The target was the iron-sulfur subunit of L-aspartate semialdehyde sulfurtransferase from Methanosarcina acetivorans: MSMKIKICIPTERIQNPIISETIVETGILLNIMVANIDSTYGELIADVKDSRFARIKKALESRGAIVAILDRPIHRDEEECVECGACISVCPMNVYSFDETWSLCVDEKKCIQCGMCIKMCPHGALKLGE

The starting design was a 65-residue minibinder: SPQEEVEYIFENRFRDLSKRLKEKIGEKDFEKTRSLTVYALSYLGLTFEQLEFIVERVLRRILNQ

Predicted starting complex, target first:
Amino acid sequence: MSMKIKICIPTERIQNPIISETIVETGILLNIMVANIDSTYGELIADVKDSRFARIKKALESRGAIVAILDRPIHRDEEECVECGACISVCPMNVYSFDETWSLCVDEKKCIQCGMCIKMCPHGALKLGE
Amino acid sequence: SPQEEVEYIFENRFRDLSKRLKEKIGEKDFEKTRSLTVYALSYLGLTFEQLEFIVERVLRRILNQ
């Protein structure tokens, strides 16, 4: 089984190759889904095997990264949601779908917190979690 | 086209609901809602009847908020 983790690289560490150093040190592969890195900070969403999480977290934190599990990366306010399907059209990870009764379903575990569905939702029914 | 079908549904099948929504939230916010709904539904491969169901639900839920 795998989990999604969020890795934040603070400003003082952005000039160091902490992700690469961690992979070389541990031999643990990270499947990077999203990376937002500039000259001042970095933020990555990656998949890692559950059995490897404790080791990779420790190695990343020893290099100054902040590591958290993405348990509930997106929340839908069912009272504000009108089930129009806008989020289905823009989600790159297929988090949203209609079921056989045309009710909106949310598979939260697929979410990578890209934020596109939040921008698209006309009723502000979606918010990032955690 | 699916886009034309969804626009037709708003303007013809649910003309009264669309008018009521315009009166409630204003022309600008109605056009935003309509445009996003048209965009969202145009690429999902839905039948005309399924599009009608969803458009009606959108209109009624906003009116009940």
């Amino acid at each position: 089984m795998s989990m999604k983790i969020k890795i934040c690289i603070p400003t003082e560490r952005i000039q160091n190759p902490i992700i690469s150093e961690t992979i070389v040190e541990t031999g643990i592969l990270l499947n990077i889904m999203v990376a937002n890195i500039d000259s001042t900070y970095g933020e990555l969403i990656a998949d890692v095997k559950d059995s490897r999480f404790a080791r990779i977290k420790k190695a990343l934190e020893s290099r100054g990264a902040i590591v958290a599990i993405l348990d509930r990366p997106i929340h839908r306010d069912e009272e504000e949601c009108v089930e129009c399907g806008a989020c289905i059209s823009v989600c790159p990870m297929n988090v949203y779908s209609f079921d056989e009764t045309w009710s909106l379903c949310v598979d939260e575990k697929k979410c990578i917190q890209c934020g596109m569905c939040i921008k698209m939702c006309p009723h502000g029914a979606l918010k990032l979690g955690e | 086209s699916p886009q034309e079908e969804v626009e037709y549904i708003f303007e013809n099948r649910f003309r009264d609901l669309s008018k009521r929504l315009k009166e409630k939230i204003g022309e600008k916010d109605f056009e935003k809602t309509r445009s996003l709904t048209v965009y969202a539904l145009s690429y999902l491969g839905l039948t005309f009847e399924q599009l009608e169901f969803i458009v009606e639900r959108v209109l009624r839920r906003i009116l009940n908020q």

The binder met the target with its third and fourth helices and the adjoining loops. Helix 3 lay against target residues G85, A86, S89 and P122. The following loop and the start of helix 4 covered a hydrophobic patch formed by I88, F98 and W102, and the rest of the chain ran past V82, E83, C84 and H123 to E79 and E80. Throughout, residues numbered up to 65 are the binder's, and those from 79 upward are the target's.

All structures and effects on binding described here were computed, not measured. Each mutant was built on, and compared with, the best design so far, called the parent sequence.

## Mutant 1: positions 58 and 62

V58->L and I62->T, both in helix 4, were predicted to be neutral together and were not kept. V58 had rested on target V82 and C84, and I62 on H123. The mutations enlarged one hydrophobic side chain and made the other smaller and polar, but the complex was modelled too uncertainly to explain the unchanged rank.

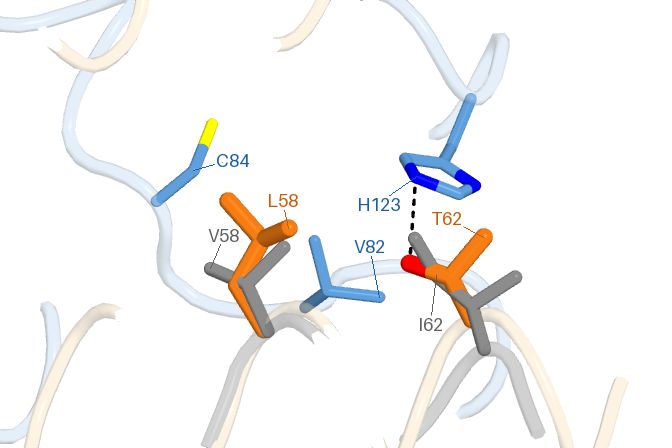
V58->L and I62->T beside target V82, C84 and H123, with old side chains gray, new ones orange and target residues blue. The close-ups each come from a single predicted structure, whose polar contacts are dashed; a bond that most other predictions lack is treated as absent in the text.

## Mutant 2: positions 36 and 64

L36->R with N64->R ranked about the same as the parent sequence, which stayed in place. In helix 3, L36 had leaned on target P122, whereas R36 lay against M120 and hydrogen-bonded to the backbone of K119 and M120. Binder T37 settled onto C84, but A40 lost its backbone hydrogen bond to S89, so gains and losses may have cancelled. Position 64 made no lasting contact in either form.

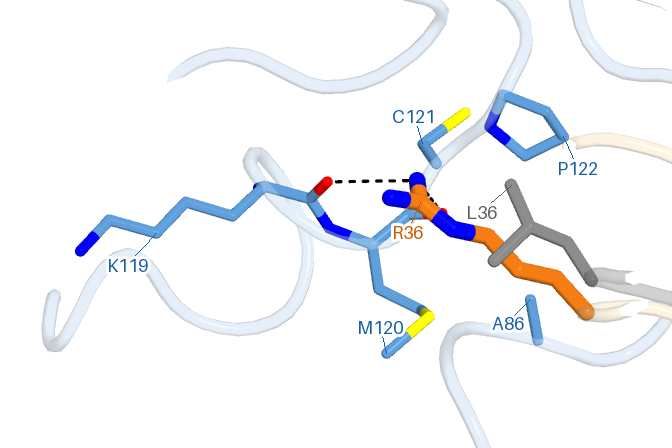
L36->R among target A86, K119, M120, C121 and P122.

## Mutant 3: positions 50 and 58

The helix 4 pair Q50->F and V58->F underperformed in silico and was dropped. Q50 had lain against target W102, and V58 against V82 and C84. A rigid phenyl ring may have been too bulky at either spot, though no reliable binding geometry emerged to confirm this.

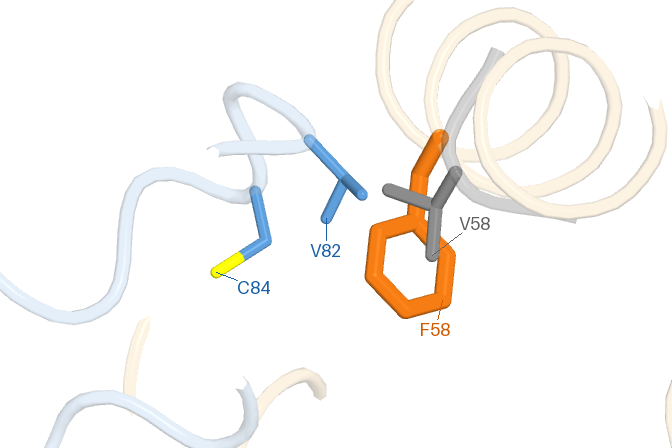
V58->F beside target V82 and C84.

## Mutant 4: positions 37 and 62

Combining T37->R with I62->W was predicted to be deleterious. In the parent sequence, T37 of helix 3 only grazed target C84, while I62 sat against H123. Both replacements were much larger, making crowding plausible, but the mutant's placement was too doubtful to assign blame.

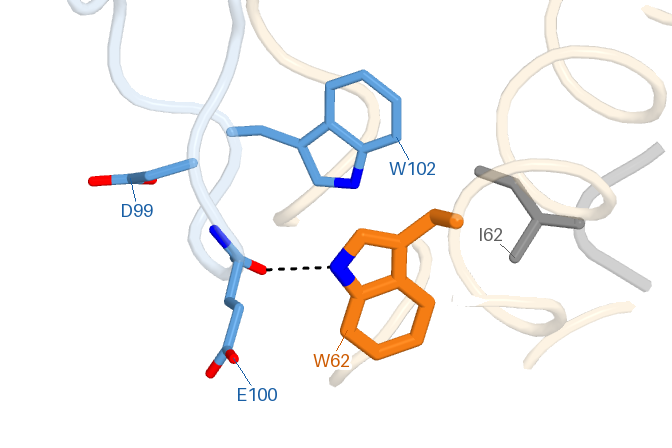
I62->W with target D99, E100 and W102, the old binder overlaid on the new pose.

## Mutant 5: positions 46, 57 and 65

The mutant carrying L46->W, R57->E and Q65->K ranked worse. Loop residue L46 had touched target W102, and the terminal Q65 had hydrogen-bonded to the backbone of E79 and E80. R57, in helix 4, had formed a salt bridge with E83 and hydrogen bonds to the backbone of E83 and W102. Glutamate cannot replace these interactions and might repel E83, although the new contacts could not be established.

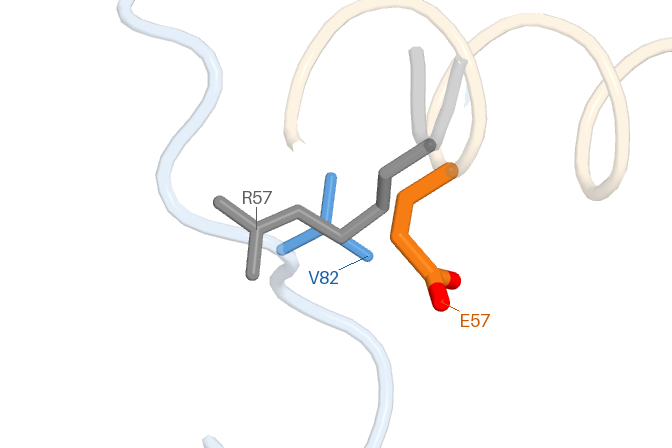
R57->E near target V82, the old binder overlaid on the new pose.

## Mutant 6: positions 46, 57 and 61

L46->V, R57->N and R61->W together underperformed in silico, leaving the starting design as the parent sequence. Both helix 4 arginines had paired with target E83, and neither replacement carried a charge. Valine also offered less reach toward W102. With no trustworthy model of the complex, lost charge pairing remained a likely but unproven cause.

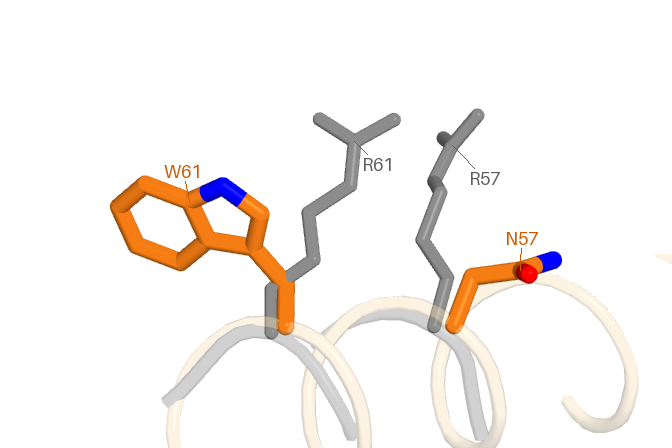
R57->N and R61->W, the old binder overlaid on the new pose, with no target residue near enough to draw.

## Mutant 7: positions 36, 37 and 51

With L36->R, T37->V and L51->V, the design ranked better and became the parent sequence. R36 retained leucine's contact with target P122 and added hydrogen bonds to the backbone of K119 and C121. Arginine suits such a site because its stem can pack while its tip donates to carbonyl oxygens. V37 still only brushed C84, and position 51 in helix 4 had no steady contact.

Elsewhere, binder I54 gained contact with C84, L44 lost F98, and A40 lost both G85 and its bond to S89. Since R36 had also appeared in a neutral mutant, it could not take sole credit.

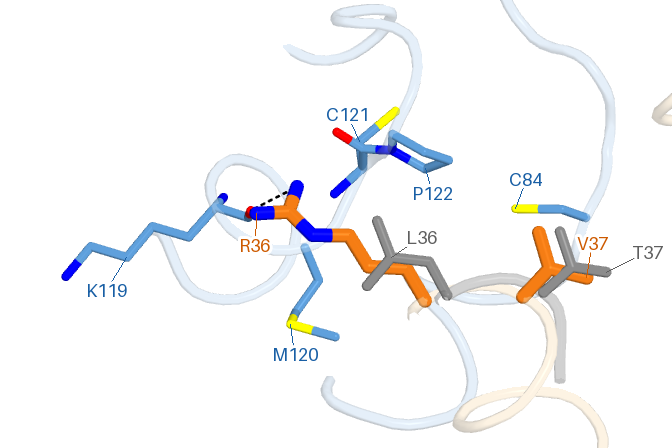
L36->R and T37->V with target C84, K119, M120, C121 and P122.

## Mutant 8: positions 40, 50 and 58

A40->Y, Q50->L and V58->K were predicted to be strongly deleterious as a set and were discarded. The small A40 of helix 3 had sat against target A86, Q50 against W102, and V58 against V82 and C84. Tyrosine may not have fitted, and lysine may have brought a charge into a nonpolar contact. Neither idea could be checked, as the binder found no dependable placement.

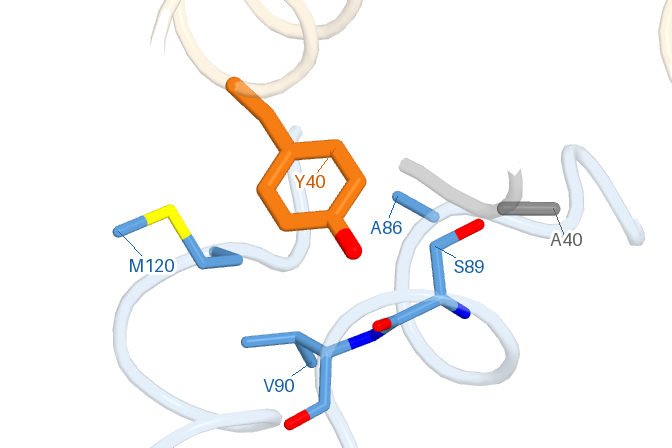
A40->Y with target A86, S89, V90 and M120, the old binder overlaid on the new pose.

## Mutant 9: positions 39 and 62

Pairing Y39->S with I62->N gave a mutant that ranked far worse. In the parent sequence, Y39 of helix 3 covered target M120 and I62 met H123. Smaller polar side chains presumably gave up packing on both helices, though the resulting arrangement was uncertain.

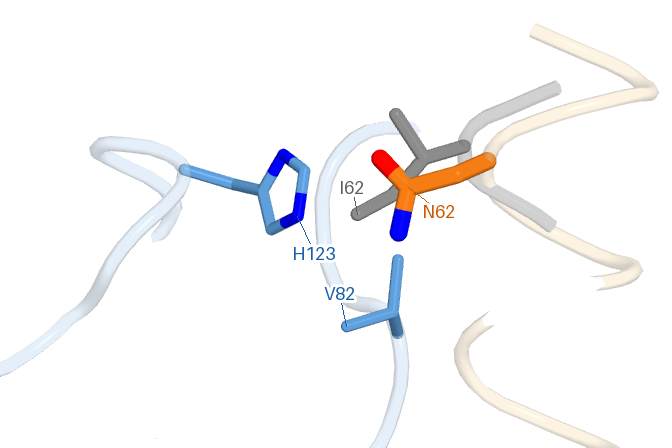
I62->N beside target V82 and H123.

## Mutant 10: positions 40 and 51

A40->G, together with the reversion V51->L, outperformed the parent sequence in silico, and both were carried forward. Position 40 exchanged its contact with target A86 for a backbone hydrogen bond to S89. Binder Y39 gained V90, and R36 shifted a backbone bond from C121 to M120. Removing the methyl group may have let helix 3 seat more comfortably. Position 51 still made no steady contact, but an indirect contribution was possible.

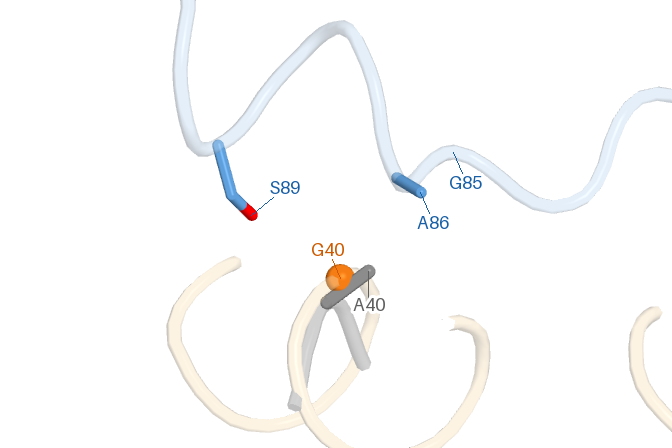
A40->G facing target G85, A86 and S89.

## Mutant 11: positions 36, 54 and 61

The combination of R36->I, I54->Y and R61->V ranked far worse and was set aside. Isoleucine could not reproduce the hydrogen bonds from R36 to the target backbone at K119 and M120, nor valine the salt bridge from R61 to E83. Tyrosine added bulk where I54 of helix 4 had fitted against C84 and F98. Any of these could have mattered, and the modelled complex was too unreliable to separate them.

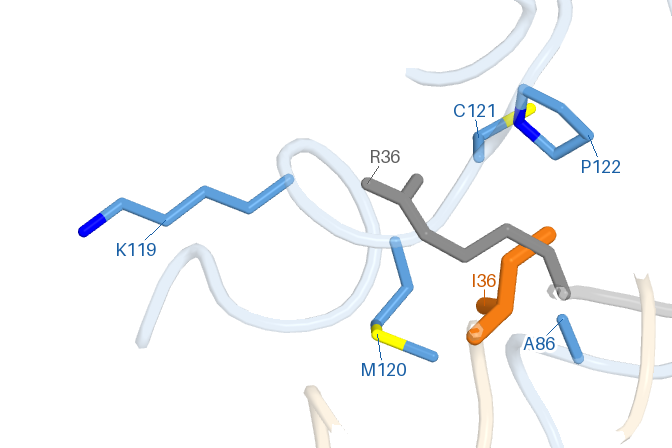
R36->I among target A86, K119, M120, C121 and P122.

## Mutant 12: positions 40 and 50

G40->A plus Q50->R underperformed by a wide margin in silico. A40 regained target A86 and kept the bond to S89, so that bond alone did not explain any advantage of glycine. R50 lay on W102 as glutamine had. Binder R36, however, lost its bonds to K119 and M120 and its packing on M120, bonding to C121 instead, while L44 gained S89 and Q65 gained H123. The methyl group may have shifted helix 3, but the new charge at position 50 could also have been costly.

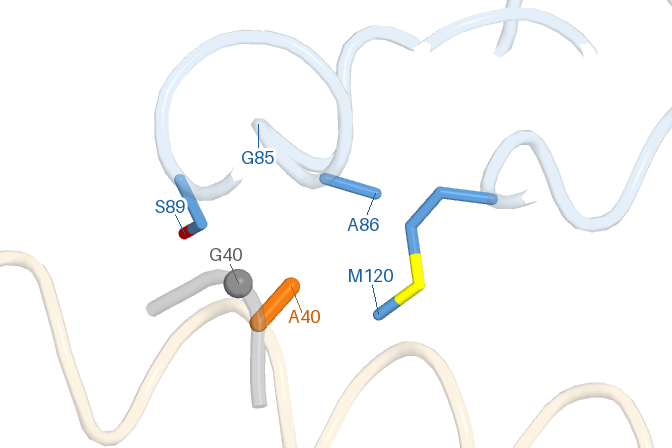
G40->A with target G85, A86, S89 and M120.

## Mutant 13: positions 33 and 53

The predicted effect of T33->V with F53->M was neutral, and neither was retained. Position 33 in helix 3 only skimmed target P122 in both forms. In helix 4, methionine took over from phenylalanine against W102, suggesting that this contact did not require an aromatic ring.

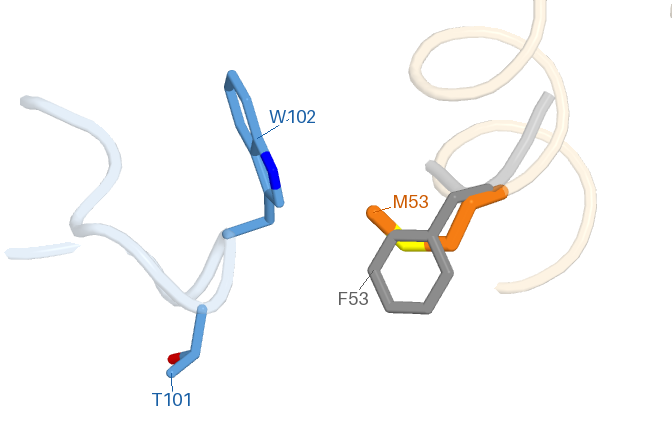
F53->M beside target T101 and W102.

## Mutant 14: positions 39 and 65

Y39->I and Q65->N probably ranked worse, and the parent sequence stood. The broad ring of Y39 had spanned target S89, V90 and M120, whereas isoleucine scarcely reached S89 and M120. Asparagine, a methylene shorter than glutamine, lost the hydrogen bond to the E79 backbone and only brushed E80 and H123. Both side chains appeared to lack reach.

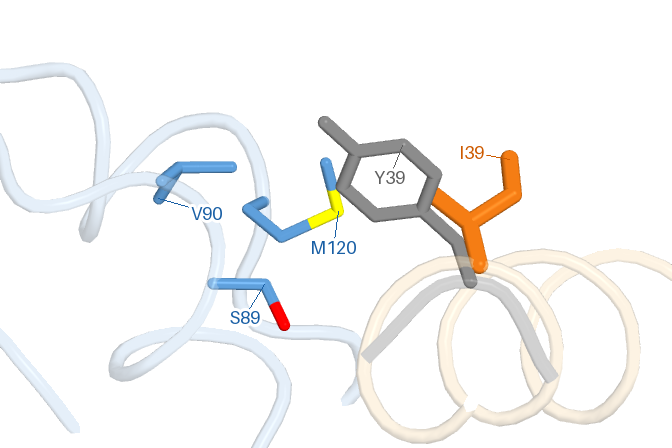
Y39->I with target S89, V90 and M120.

## Mutant 15: positions 37 and 61

The reversion V37->T combined with R61->K was predicted to be slightly beneficial, giving a new parent sequence. T37 rested on target C84 as valine had. K61 kept the V82 contact and the salt bridge to E83, though it no longer packed against E83. Along helix 3, K32 gained P122, T33 hydrogen-bonded to H123, and Y39 bonded to the S89 backbone, while I54 in helix 4 lost C84. The small gain may have come from this resettling.

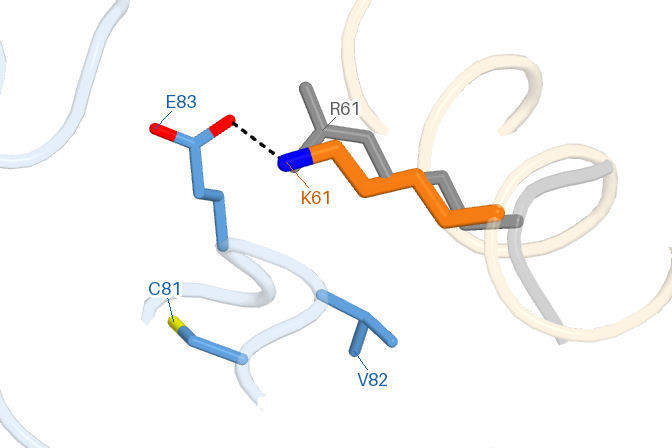
R61->K beside target C81, V82 and E83.

## Mutant 16: positions 41, 61 and 65

L41->Y, K61->R and Q65->R left the ranking essentially unchanged and were not adopted. In helix 3, L41 had touched target F98, and tyrosine extended this to I88 and W102. R61 maintained the E83 salt bridge, while R65 traded the backbone bond at E79 for one at E80, with which it also formed a salt bridge. Losses, including binder K32 on P122 and the bond from T33 to H123, may have offset these additions.

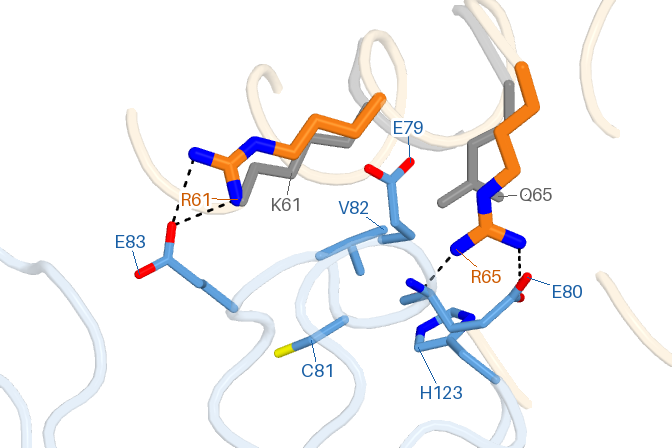
Q65->R and K61->R with target E79, E80, C81, V82, E83 and H123.

## Mutant 17: positions 37 and 50

T37->I with Q50->M was predicted to be strongly deleterious. Both positions kept their target partners, C84 and W102, so the local contacts did not explain the drop. Nearby, binder K32 left P122, T33 lost its bond to H123, and R36 switched a bond from K119 to C121. The larger isoleucine may have nudged helix 3, but its effect could not be separated from that of methionine.

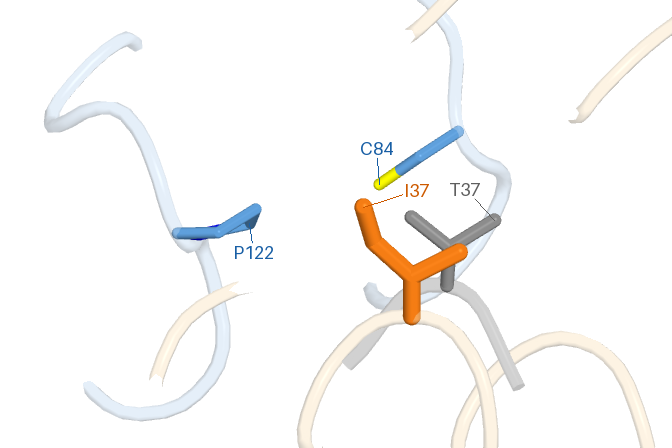
T37->I with target C84 and P122.

## Mutant 18: positions 33, 37 and 54

The mutant with T33->I, T37->Q and I54->K ranked far worse and was rejected. It removed the hydroxyl with which T33 could bond to target H123, lengthened the side chain facing C84, and put a charge where I54 had met F98. Burying lysine in that hydrophobic patch would probably be costly, although no convincing bound arrangement was obtained.

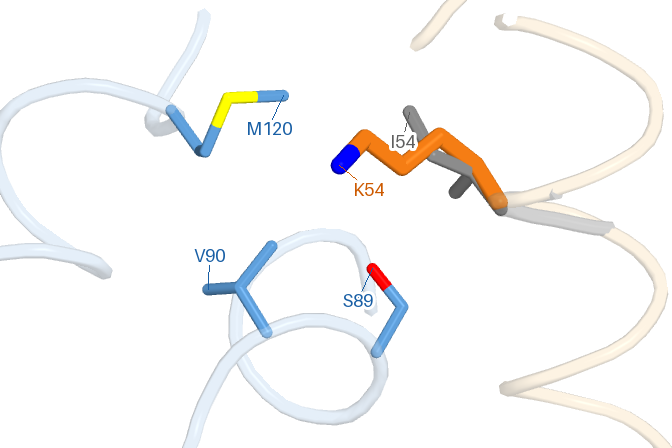
I54->K with target S89, V90 and M120, the old binder overlaid on the new pose.

## The resulting design

Mutant 15 was the best overall. It differed from the start by L36->R, A40->G and R61->K, ranked far better than the start, and had a moderately confident predicted interface.

Its sequence was: SPQEEVEYIFENRFRDLSKRLKEKIGEKDFEKTRSRTVYGLSYLGLTFEQLEFIVERVLRKILNQ

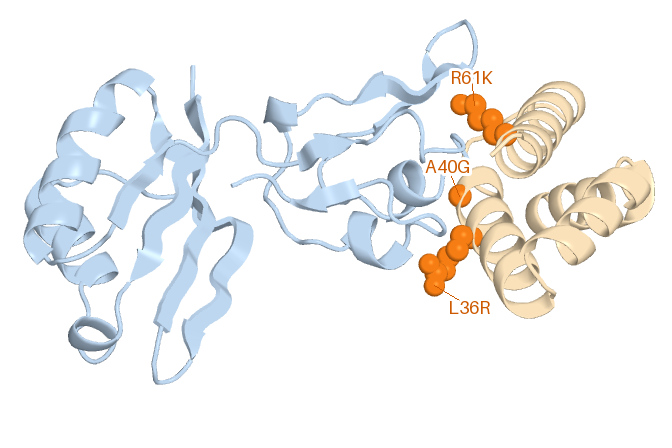
The final complex, with the target pale blue, the binder pale orange and side chains that differ from the start as orange spheres.

## What the predictions favored

On helix 3, the predictions favored arginine at 36 to reach the target backbone around K119 and M120, a broad tyrosine at 39 over S89, V90 and M120, and glycine at 40 beside S89. Position 37 suited a compact threonine or valine against C84.

The target's I88, F98 and W102 patch was best covered by hydrophobic side chains at binder positions 41, 44, 46, 53 and 54, with tyrosine tolerated at 41 and methionine at 53. Glutamine was preferred at 50, where every replacement belonged to a mutant that ranked worse. Further along helix 4, the predictions favored positive charges facing E83, with arginine at 57 and lysine or arginine at 61, and modestly sized side chains at 58 and 62 against V82, C84 and H123.

Because mutations always came in groups, these preferences were inferences. The changes to avoid appeared to be added bulk at 37 and 40, aromatic rings at 58 and 62, charges at 54 and 58, a smaller side chain at 39, and loss of the positive partners for target E83.